Editing a nanobody against OsmC

The target is osmotically inducible protein OsmC from Flavobacteriales, possibly a single domain of it: MTITVKFDENNQIVPFSNEKKITINDSPFLLFLASAGMCAAYYAREFIQNRQLPLENVTIIETILYNNLTHMAENINIHVELPESFPVKYKNAIKSAIAGCTVKRHLSNPPSFEIETSLD

The starting binder is a nanobody: QVQLQESGGGLVQPGGSLRLSCAASGSISSNDDMGWYRQTPGNQRELVATIDSEGNAVYADSLKGRFTISRENAENTVYLQMNSLKPEDTAIYYCKYLSYGPGYGPESYWGQGTQVTVSS

Modelled complex:
């Protein structure tokens, strides 16, 4: 399963699945998976803009290994495609910046859940 | 929350040199960028130089070879060595700190600015 995250002409973060834009009307689980790629894009955008580099042709490719027996995502890989003009000296630095992504950090140390009901 | 303390600005003759300093304190990230921007009246702030936590620097093209950015990570301090100063370098110079985490997202902080005036 692949989610592609791109920047539009206003430098806004836009996620795609099967070349179709992901919107608020998509399933909550698809929105959850998209948030990981979007958060990576958020950090990449700040890194790139702080160096006055263009966002054109920057693409985040999120690959999800999904287990059809358990119905669980087992692995999320984030790959950042950079244009040929991108300075090679920053390839490791941008990866380190993206690793600070808040969504990734929460998946690595997840919160506990409590579900309660009430009748009023 | 990050506090920035700038110093080193002033009046200098053409061809002279100045060294700007900016010390960052507070919630310092190990994954950050530091840099210098400058602004003349009626214009947007423009990049002078930025440096990542690994010491990789970017300079505005117009400043080639005259300015050197460096940082001391143990003291969270960034420096700008400005040589061969010209009247067109007259501006307010702002320190910028950009954190890539931990936090809710990338976060930018700006100093108050220090005036550099190049005049005979």
């Amino acid at each position: 399963m692949t989610i592609t995250v791109k920047f539009d002409e206003n430098n806004q973060i836009v996620p795609f699945s099967n070349e179709k834009k992901i919107t608020i009307n998509d399933s909550p689980f698809l929105l959850f998976l998209a948030s990981a790629g979007m958060c990576a894009a958020y950090y990449a955008r700040e890194f790139i803009q702080n160096r006055q580099l263009p966002l054109e042709n920057v693409t985040i490719i999120e690959t999800i290994l999904y287990n059809n027996l358990t119905h669980m995502a087992e692995n999320i890989n984030i790959h950042v495609e950079l244009p040929e003009s991108f300075p090679v000296k920053y390839k490791n630095a941008i990866k380190s910046a993206i690793a600070g992504c808040t969504v990734k950090r929460h998946l690595s140390n997840p919160p506990s859940f409590e579900i309660e009901t009430s009748l009023d | 929350q990050v506090q920035l303390q700038e110093s080193g600005g002033g009046l200098v003759q053409p061809g002279g040199s100045l060294r700007l300093s900016c010390a960052a304190s507070g919630s310092i990230s190990s994954n950050d960028d530091m840099g210098w921007y400058r602004q003349t009246p009626g214009n947007q702030r423009e990049l002078v130089a930025t440096i990542d936590s690994e010491g990789n620097a970017v300079y505005a093209d117009s400043l080639k070879g005259r300015f050197t950015i460096s940082r001391e990570n143990a003291e969270n301090t960034v420096y700008l060595q400005m040589n061969s100063l010209k009247p067109e370098d007259t501006a307010i110079y702002y320190c910028k700190y950009l954190s890539y985490g931990p936090g809710y997202g990338p976060e930018s902080y700006w100093g108050q600015g220090t005036q550099v005036t190049v005049s005979s």

The site is mostly helical. On the target it includes a stretch from Y42 to R51, the loop residue Q52, and a stretch from K89 to R105. Residues are numbered sequentially along each chain, with no antibody numbering scheme. Every structure here is computed, and every effect comes from comparing predicted interfaces, with nothing measured. Each mutant is made from the best design so far, called the parent.

Problem. Would you call D52W, in the binder's CDR2, a gain or a loss for predicted binding?

Solution. Seemingly a large gain, so this mutant becomes the parent. The aspartate only grazes the target's R51, Y90 and A93, whereas tryptophan packs against F47, A93 and A97. A broad aromatic ring probably suits this nonpolar patch much better than a small charged group. Elsewhere, binder N56 gains contact with target K89, and binder Y100 loses its hydrogen bond to target R51.

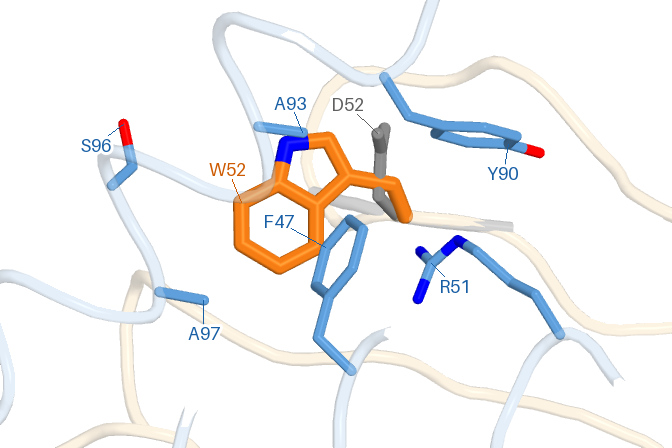
D52W near target F47, A93 and A97, with the old side chain gray, the new one orange and the target's residues blue. Throughout, dashed lines are the polar contacts of just the one model drawn; some don't hold up in repeat predictions, and the text doesn't count them.

Problem. Is A57Q, also in CDR2, predicted to bind more strongly or more weakly than the parent?

Solution. Much more weakly. The alanine's backbone hydrogen-bonds to target K89 and Y90, but glutamine keeps no steady contact. Binder N31, Y37 and T50 also lose hydrogen bonds, although W52 gains packing and E54 gains a salt bridge to target R51. Such scattered changes suggest that the longer side chain shifts how the binder sits.

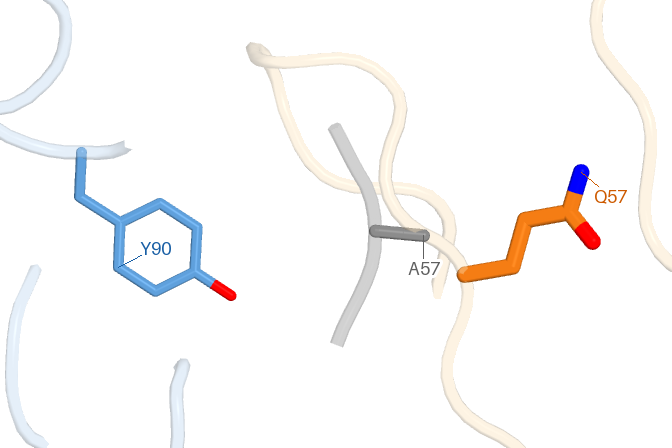
A57Q beside target Y90.

Problem. Is a mutant with N31G in CDR1 and Y100T in CDR3 worse than the parent in predicted binding?

Solution. Yes, far worse, and it cannot be placed reliably on the target. In the parent, N31 hydrogen-bonds to the backbone of target S96, and Y100 lies against target Y43, E46, F47 and A97. Glycine has no side chain to offer, and threonine is probably too short to replace the ring. Either loss could be responsible.

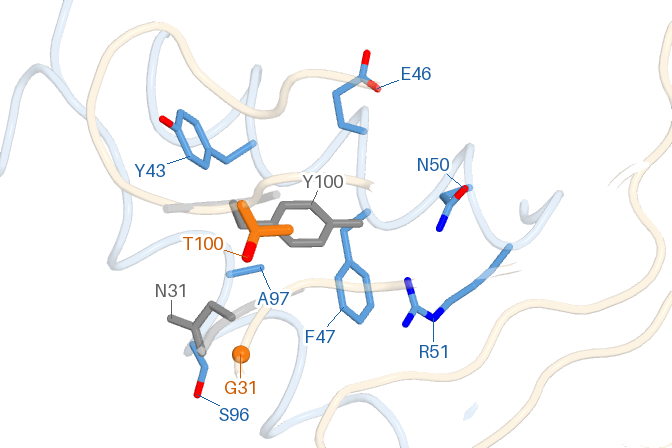
Y100T and N31G laid onto the parent's pose, near target Y43, F47, S96 and A97.

Problem. Consider D33N in CDR1 with Y104F in CDR3. Worth making?

Solution. Probably not; binding is predicted to fall sharply, with no dependable pose. The parent's D33 hydrogen-bonds to target N50 and forms a salt bridge with R51, while its Y104 only brushes target Y42 and T102. Asparagine keeps the shape of aspartate but lacks its charge, which makes the salt bridge the likelier suspect, though neither edit is tested alone.

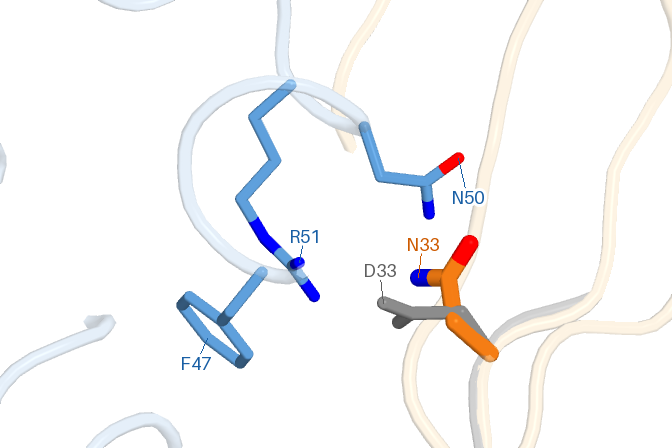
D33N laid onto the parent's pose, beside target F47, N50 and R51.

Problem. In your view, is D33Q with Y104M a gain or a loss for predicted binding?

Solution. Seemingly a heavy loss, and again the pose is uncertain. Glutamine is longer than aspartate and neutral, so it cannot form the salt bridge to target R51. Methionine replaces a ring that makes little contact. This fits a need for charge at binder position 33, but the same positions have changed together again.

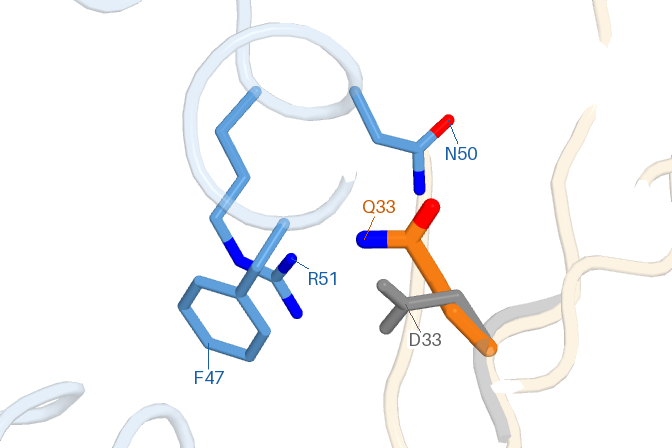
D33Q laid onto the parent's pose, next to target F47, N50 and R51.

Problem. With N56F and V58F in CDR2, should we expect a stronger or a weaker binder?

Solution. Stronger, by prediction, and both edits pass into the new parent. At binder position 56, asparagine touches target K89 and Y90, while phenylalanine keeps only Y90. At 58, valine packs against target R51 and Y90, and phenylalanine against R51 and Q52. A ring can lie along the aliphatic parts of such side chains, which may help, but this pair does not reveal which edit matters.

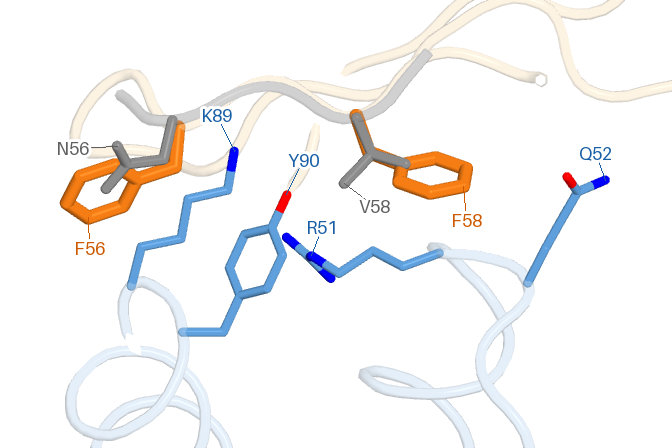
V58F and N56F with target R51, Q52, K89 and Y90.

Problem. Is Y104P alone worse than the parent in modelled binding?

Solution. No, it is about equivalent, and the parent stays. Tyrosine skims target Y42 and T102, and proline skims these and Y43. Binder P102 loses its packing against target R105, at little apparent cost. The ring at 104 seems dispensable, which adds to the suspicion that the D33 edits drove the earlier losses.

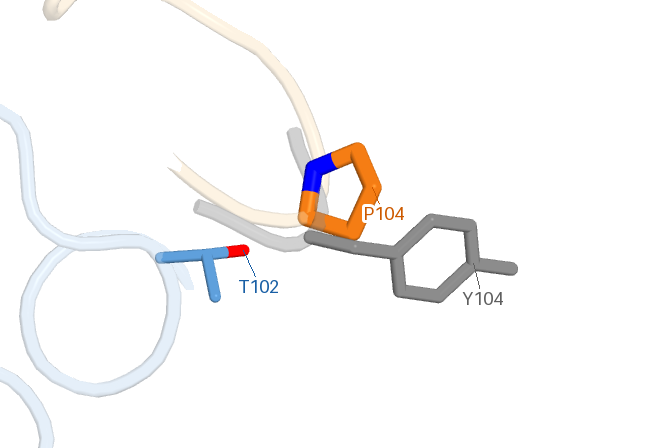
Y104P near target T102.

Problem. Now take D33Q with P106W in CDR3. Is the pair worth having?

Solution. Probably not; a steep drop in binding is predicted, and no convincing pose emerges. Besides removing the charge that faces target R51, this mutant replaces a proline nestled against target Y42, Y43 and E46. Tryptophan may be too bulky there, or the loop may need proline's rigidity, but its effect cannot be separated from that of D33Q.

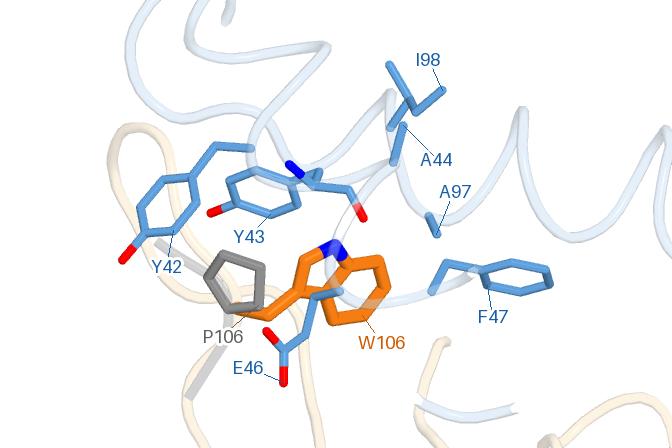
P106W laid onto the parent's pose, among target residues including Y42, Y43 and E46.

Problem. Would you judge P102Y, in CDR3, a gain or a loss for predicted binding?

Solution. Seemingly neither; it is a wash, and the parent is unchanged. Proline packs against target R105, which tyrosine hardly reaches. Meanwhile the backbone of binder G103 gains a hydrogen bond to that arginine, so the changes may roughly cancel.

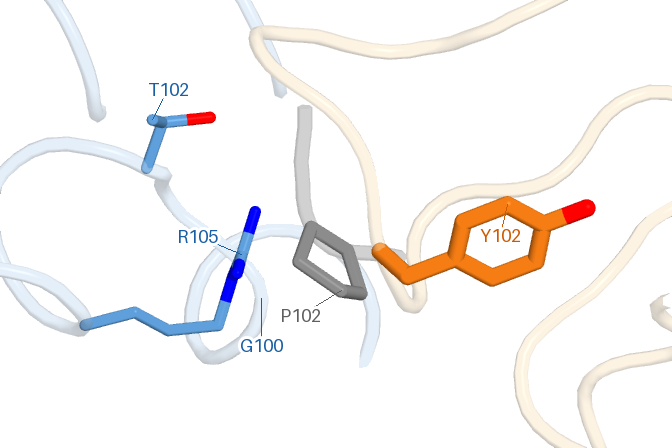
P102Y with target G100, T102 and R105.

Problem. Do D33W, W52V and G105I together give a stronger or a weaker predicted binder?

Solution. Far weaker, with no trustworthy pose. Tryptophan at 33 cannot supply the salt bridge to target R51, and valine at 52 offers much less surface to target F47, A93 and A97. Isoleucine adds bulk in CDR3 where glycine only just meets target Y42 and Y43. Any of these could contribute.

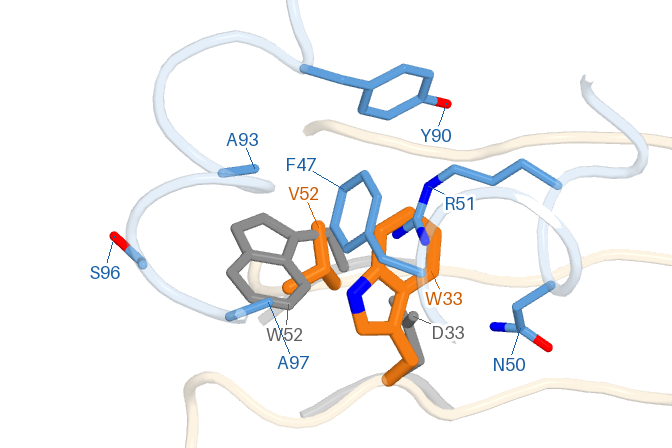
W52V and D33W laid onto the parent's pose, near target F47, N50, R51, A93 and A97.

Problem. Is E54D, in CDR2, expected to bind worse than the parent?

Solution. Yes, it is predicted to be worse. Neither acid holds a steady contact with the target, so direct contacts do not explain the result. The backbone of binder A57 does lose its hydrogen bond to target K89, hinting that the shorter side chain alters the loop.

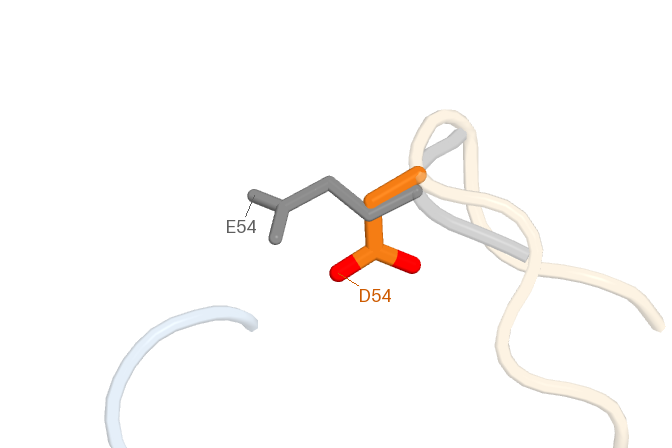
E54D, with no target residue close enough to be drawn.

Problem. Suppose we combine F56N, P102Y and Y104P. Worth doing?

Solution. Probably, yes. A gain in binding is predicted, and this mutant becomes the parent. The restored asparagine still packs against target Y90 and adds a hydrogen bond to the backbone of K89, which phenylalanine's side chain cannot make. Binder Y102 and P104 touch the target only lightly, and the G103 backbone trades its hydrogen bond to target T102 for one to R105. Since each CDR3 edit is neutral alone, F56N is a plausible source of the gain, though the edits may act together.

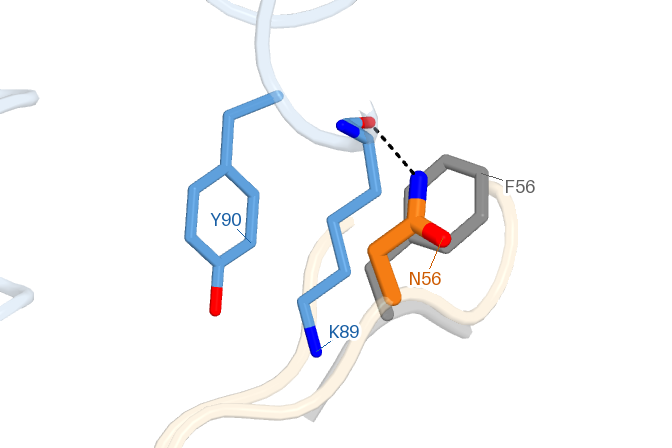
F56N beside target K89 and Y90.

Problem. Is the combination of T50V, N56Y and G105E a gain or a loss for predicted binding?

Solution. Seemingly a loss. Valine at binder position 50 packs against target R51 but gives up threonine's hydrogen bond to target N50. Tyrosine at 56 stays against target Y90 and bonds to it through its own backbone, but loses the bond to K89. Glutamate at 105 packs against target Y42 and hydrogen-bonds to it, and contacts shift around binder Y37, L47, F58 and L98. The polar contacts given up may matter more than those gained, though no edit is isolated.

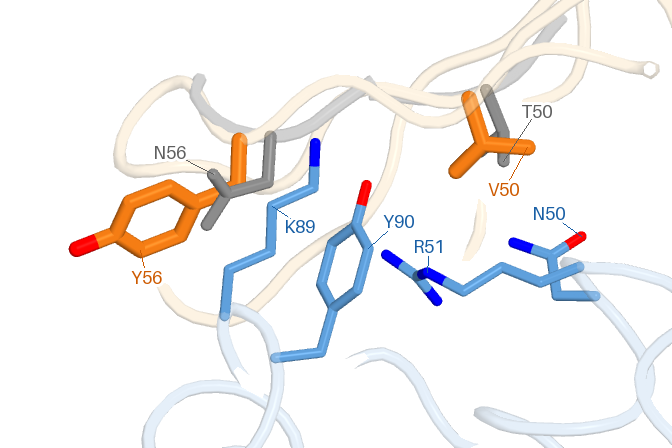
N56Y and T50V with target N50, R51, K89 and Y90.

Problem. With Y100L and G101L in CDR3, is predicted binding stronger or weaker?

Solution. Much weaker, and the binder has no reliable placement. Leucine is hydrophobic but lacks the flat ring that the parent's Y100 sets against target Y43, E46, F47 and A97. Binder G101 scarcely touches target R105, yet it may give the loop flexibility that leucine denies. Either explanation remains possible.

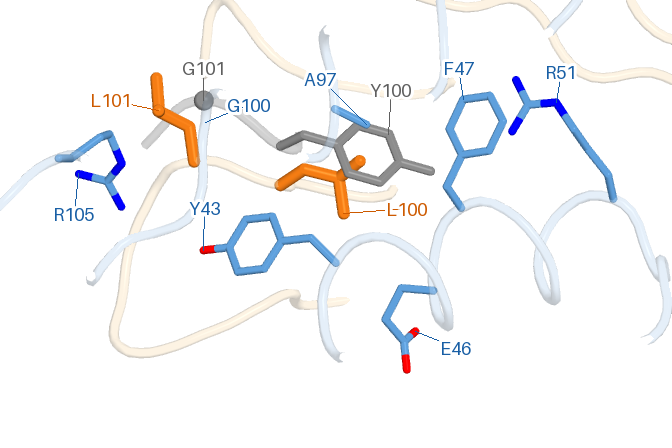
Y100L and G101L near target Y43, E46, F47, A97 and R105.

Problem. Is D33N with L98N, in CDR3, worse than the parent in computed binding?

Solution. Yes, much worse, and its pose is unresolved. Once more the charge facing target R51 is removed. The parent's L98 also packs against target E46 and N50, and a polar asparagine may fill that space poorly. The shares of the two edits are unknown.

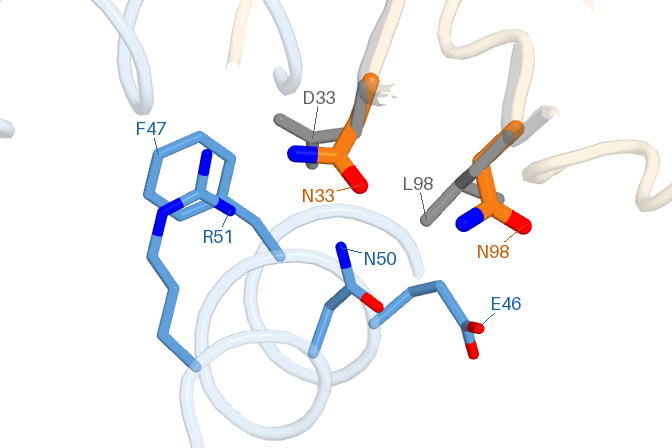
D33N and L98N laid onto the parent's pose, by target E46, F47, N50 and R51.

Problem. What about N31Y, P104G and P106W? Are they worth making?

Solution. Probably not; predicted binding falls a long way, and no firm pose is found. Tyrosine replaces the asparagine that bonds to the backbone of target S96, and tryptophan replaces the compact proline against target Y42, Y43 and E46. P104 makes little contact, but removing both prolines may loosen CDR3. The cause cannot be narrowed to one edit.

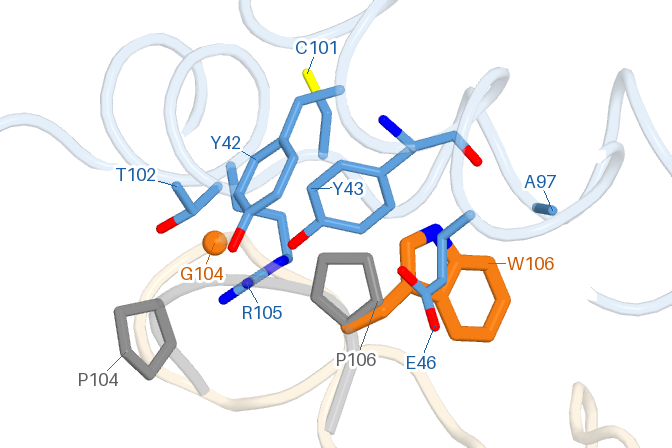
P106W and P104G laid onto the parent's pose, near target Y42, Y43, E46 and T102.

Problem. Would you call N56D, F58L and G105S together a gain or a loss for predicted binding?

Solution. Seemingly a large loss. Aspartate keeps the packing against target Y90 but loses the bond to the K89 backbone, as expected of a side chain that cannot donate a hydrogen bond. Leucine keeps contact with target R51 but not Q52. Serine gains packing against target Y42, which apparently does not make up for the combined losses.

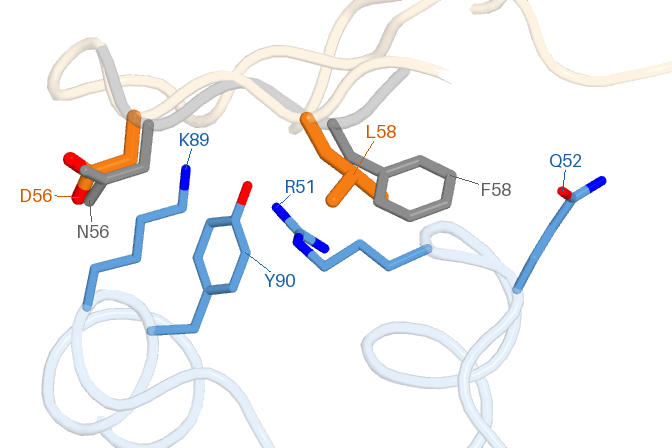
F58L and N56D with target R51, Q52, K89 and Y90.

The best design overall carries D52W, V58F, P102Y and Y104P, with position 56 back at asparagine. It has a confidently modelled interface and is predicted to bind far better than the starting nanobody.

Its sequence is: QVQLQESGGGLVQPGGSLRLSCAASGSISSNDDMGWYRQTPGNQRELVATIWSEGNAFYADSLKGRFTISRENAENTVYLQMNSLKPEDTAIYYCKYLSYGYGPGPESYWGQGTQVTVSS

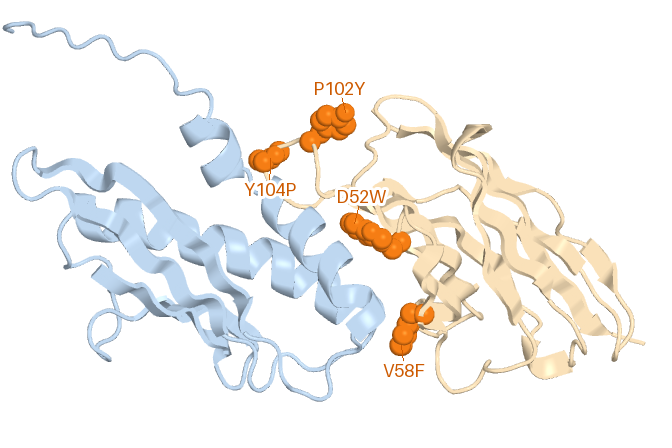
The final complex, with the target pale blue, the binder pale orange and side chains that differ from the start as orange spheres.

What does this target want from a binder? The predictions most clearly favor a large aromatic at binder position 52, covering target F47, A93 and A97. They also favor keeping Y100 and the compact P106 against the target helix bearing Y43 and E46, though these were changed only alongside other edits.

Around target N50 and R51, the favored arrangement is an aspartate at binder position 33, hydrogen bonds from Y37, T50 and K96, and packing from L98 and F58. Every mutant that replaces D33 fares far worse in prediction, although each carries another edit too. The best design also uses small hydrogen-bond donors, N31 and N56, to reach the target's backbone at S96 and K89.

The predictions argue against lengthening binder A57 to glutamine or shortening E54 to aspartate, apparently because CDR2 must keep its backbone close to target K89 and Y90. Binder positions 102 and 104 contact the target only lightly and appear to leave the most room for change.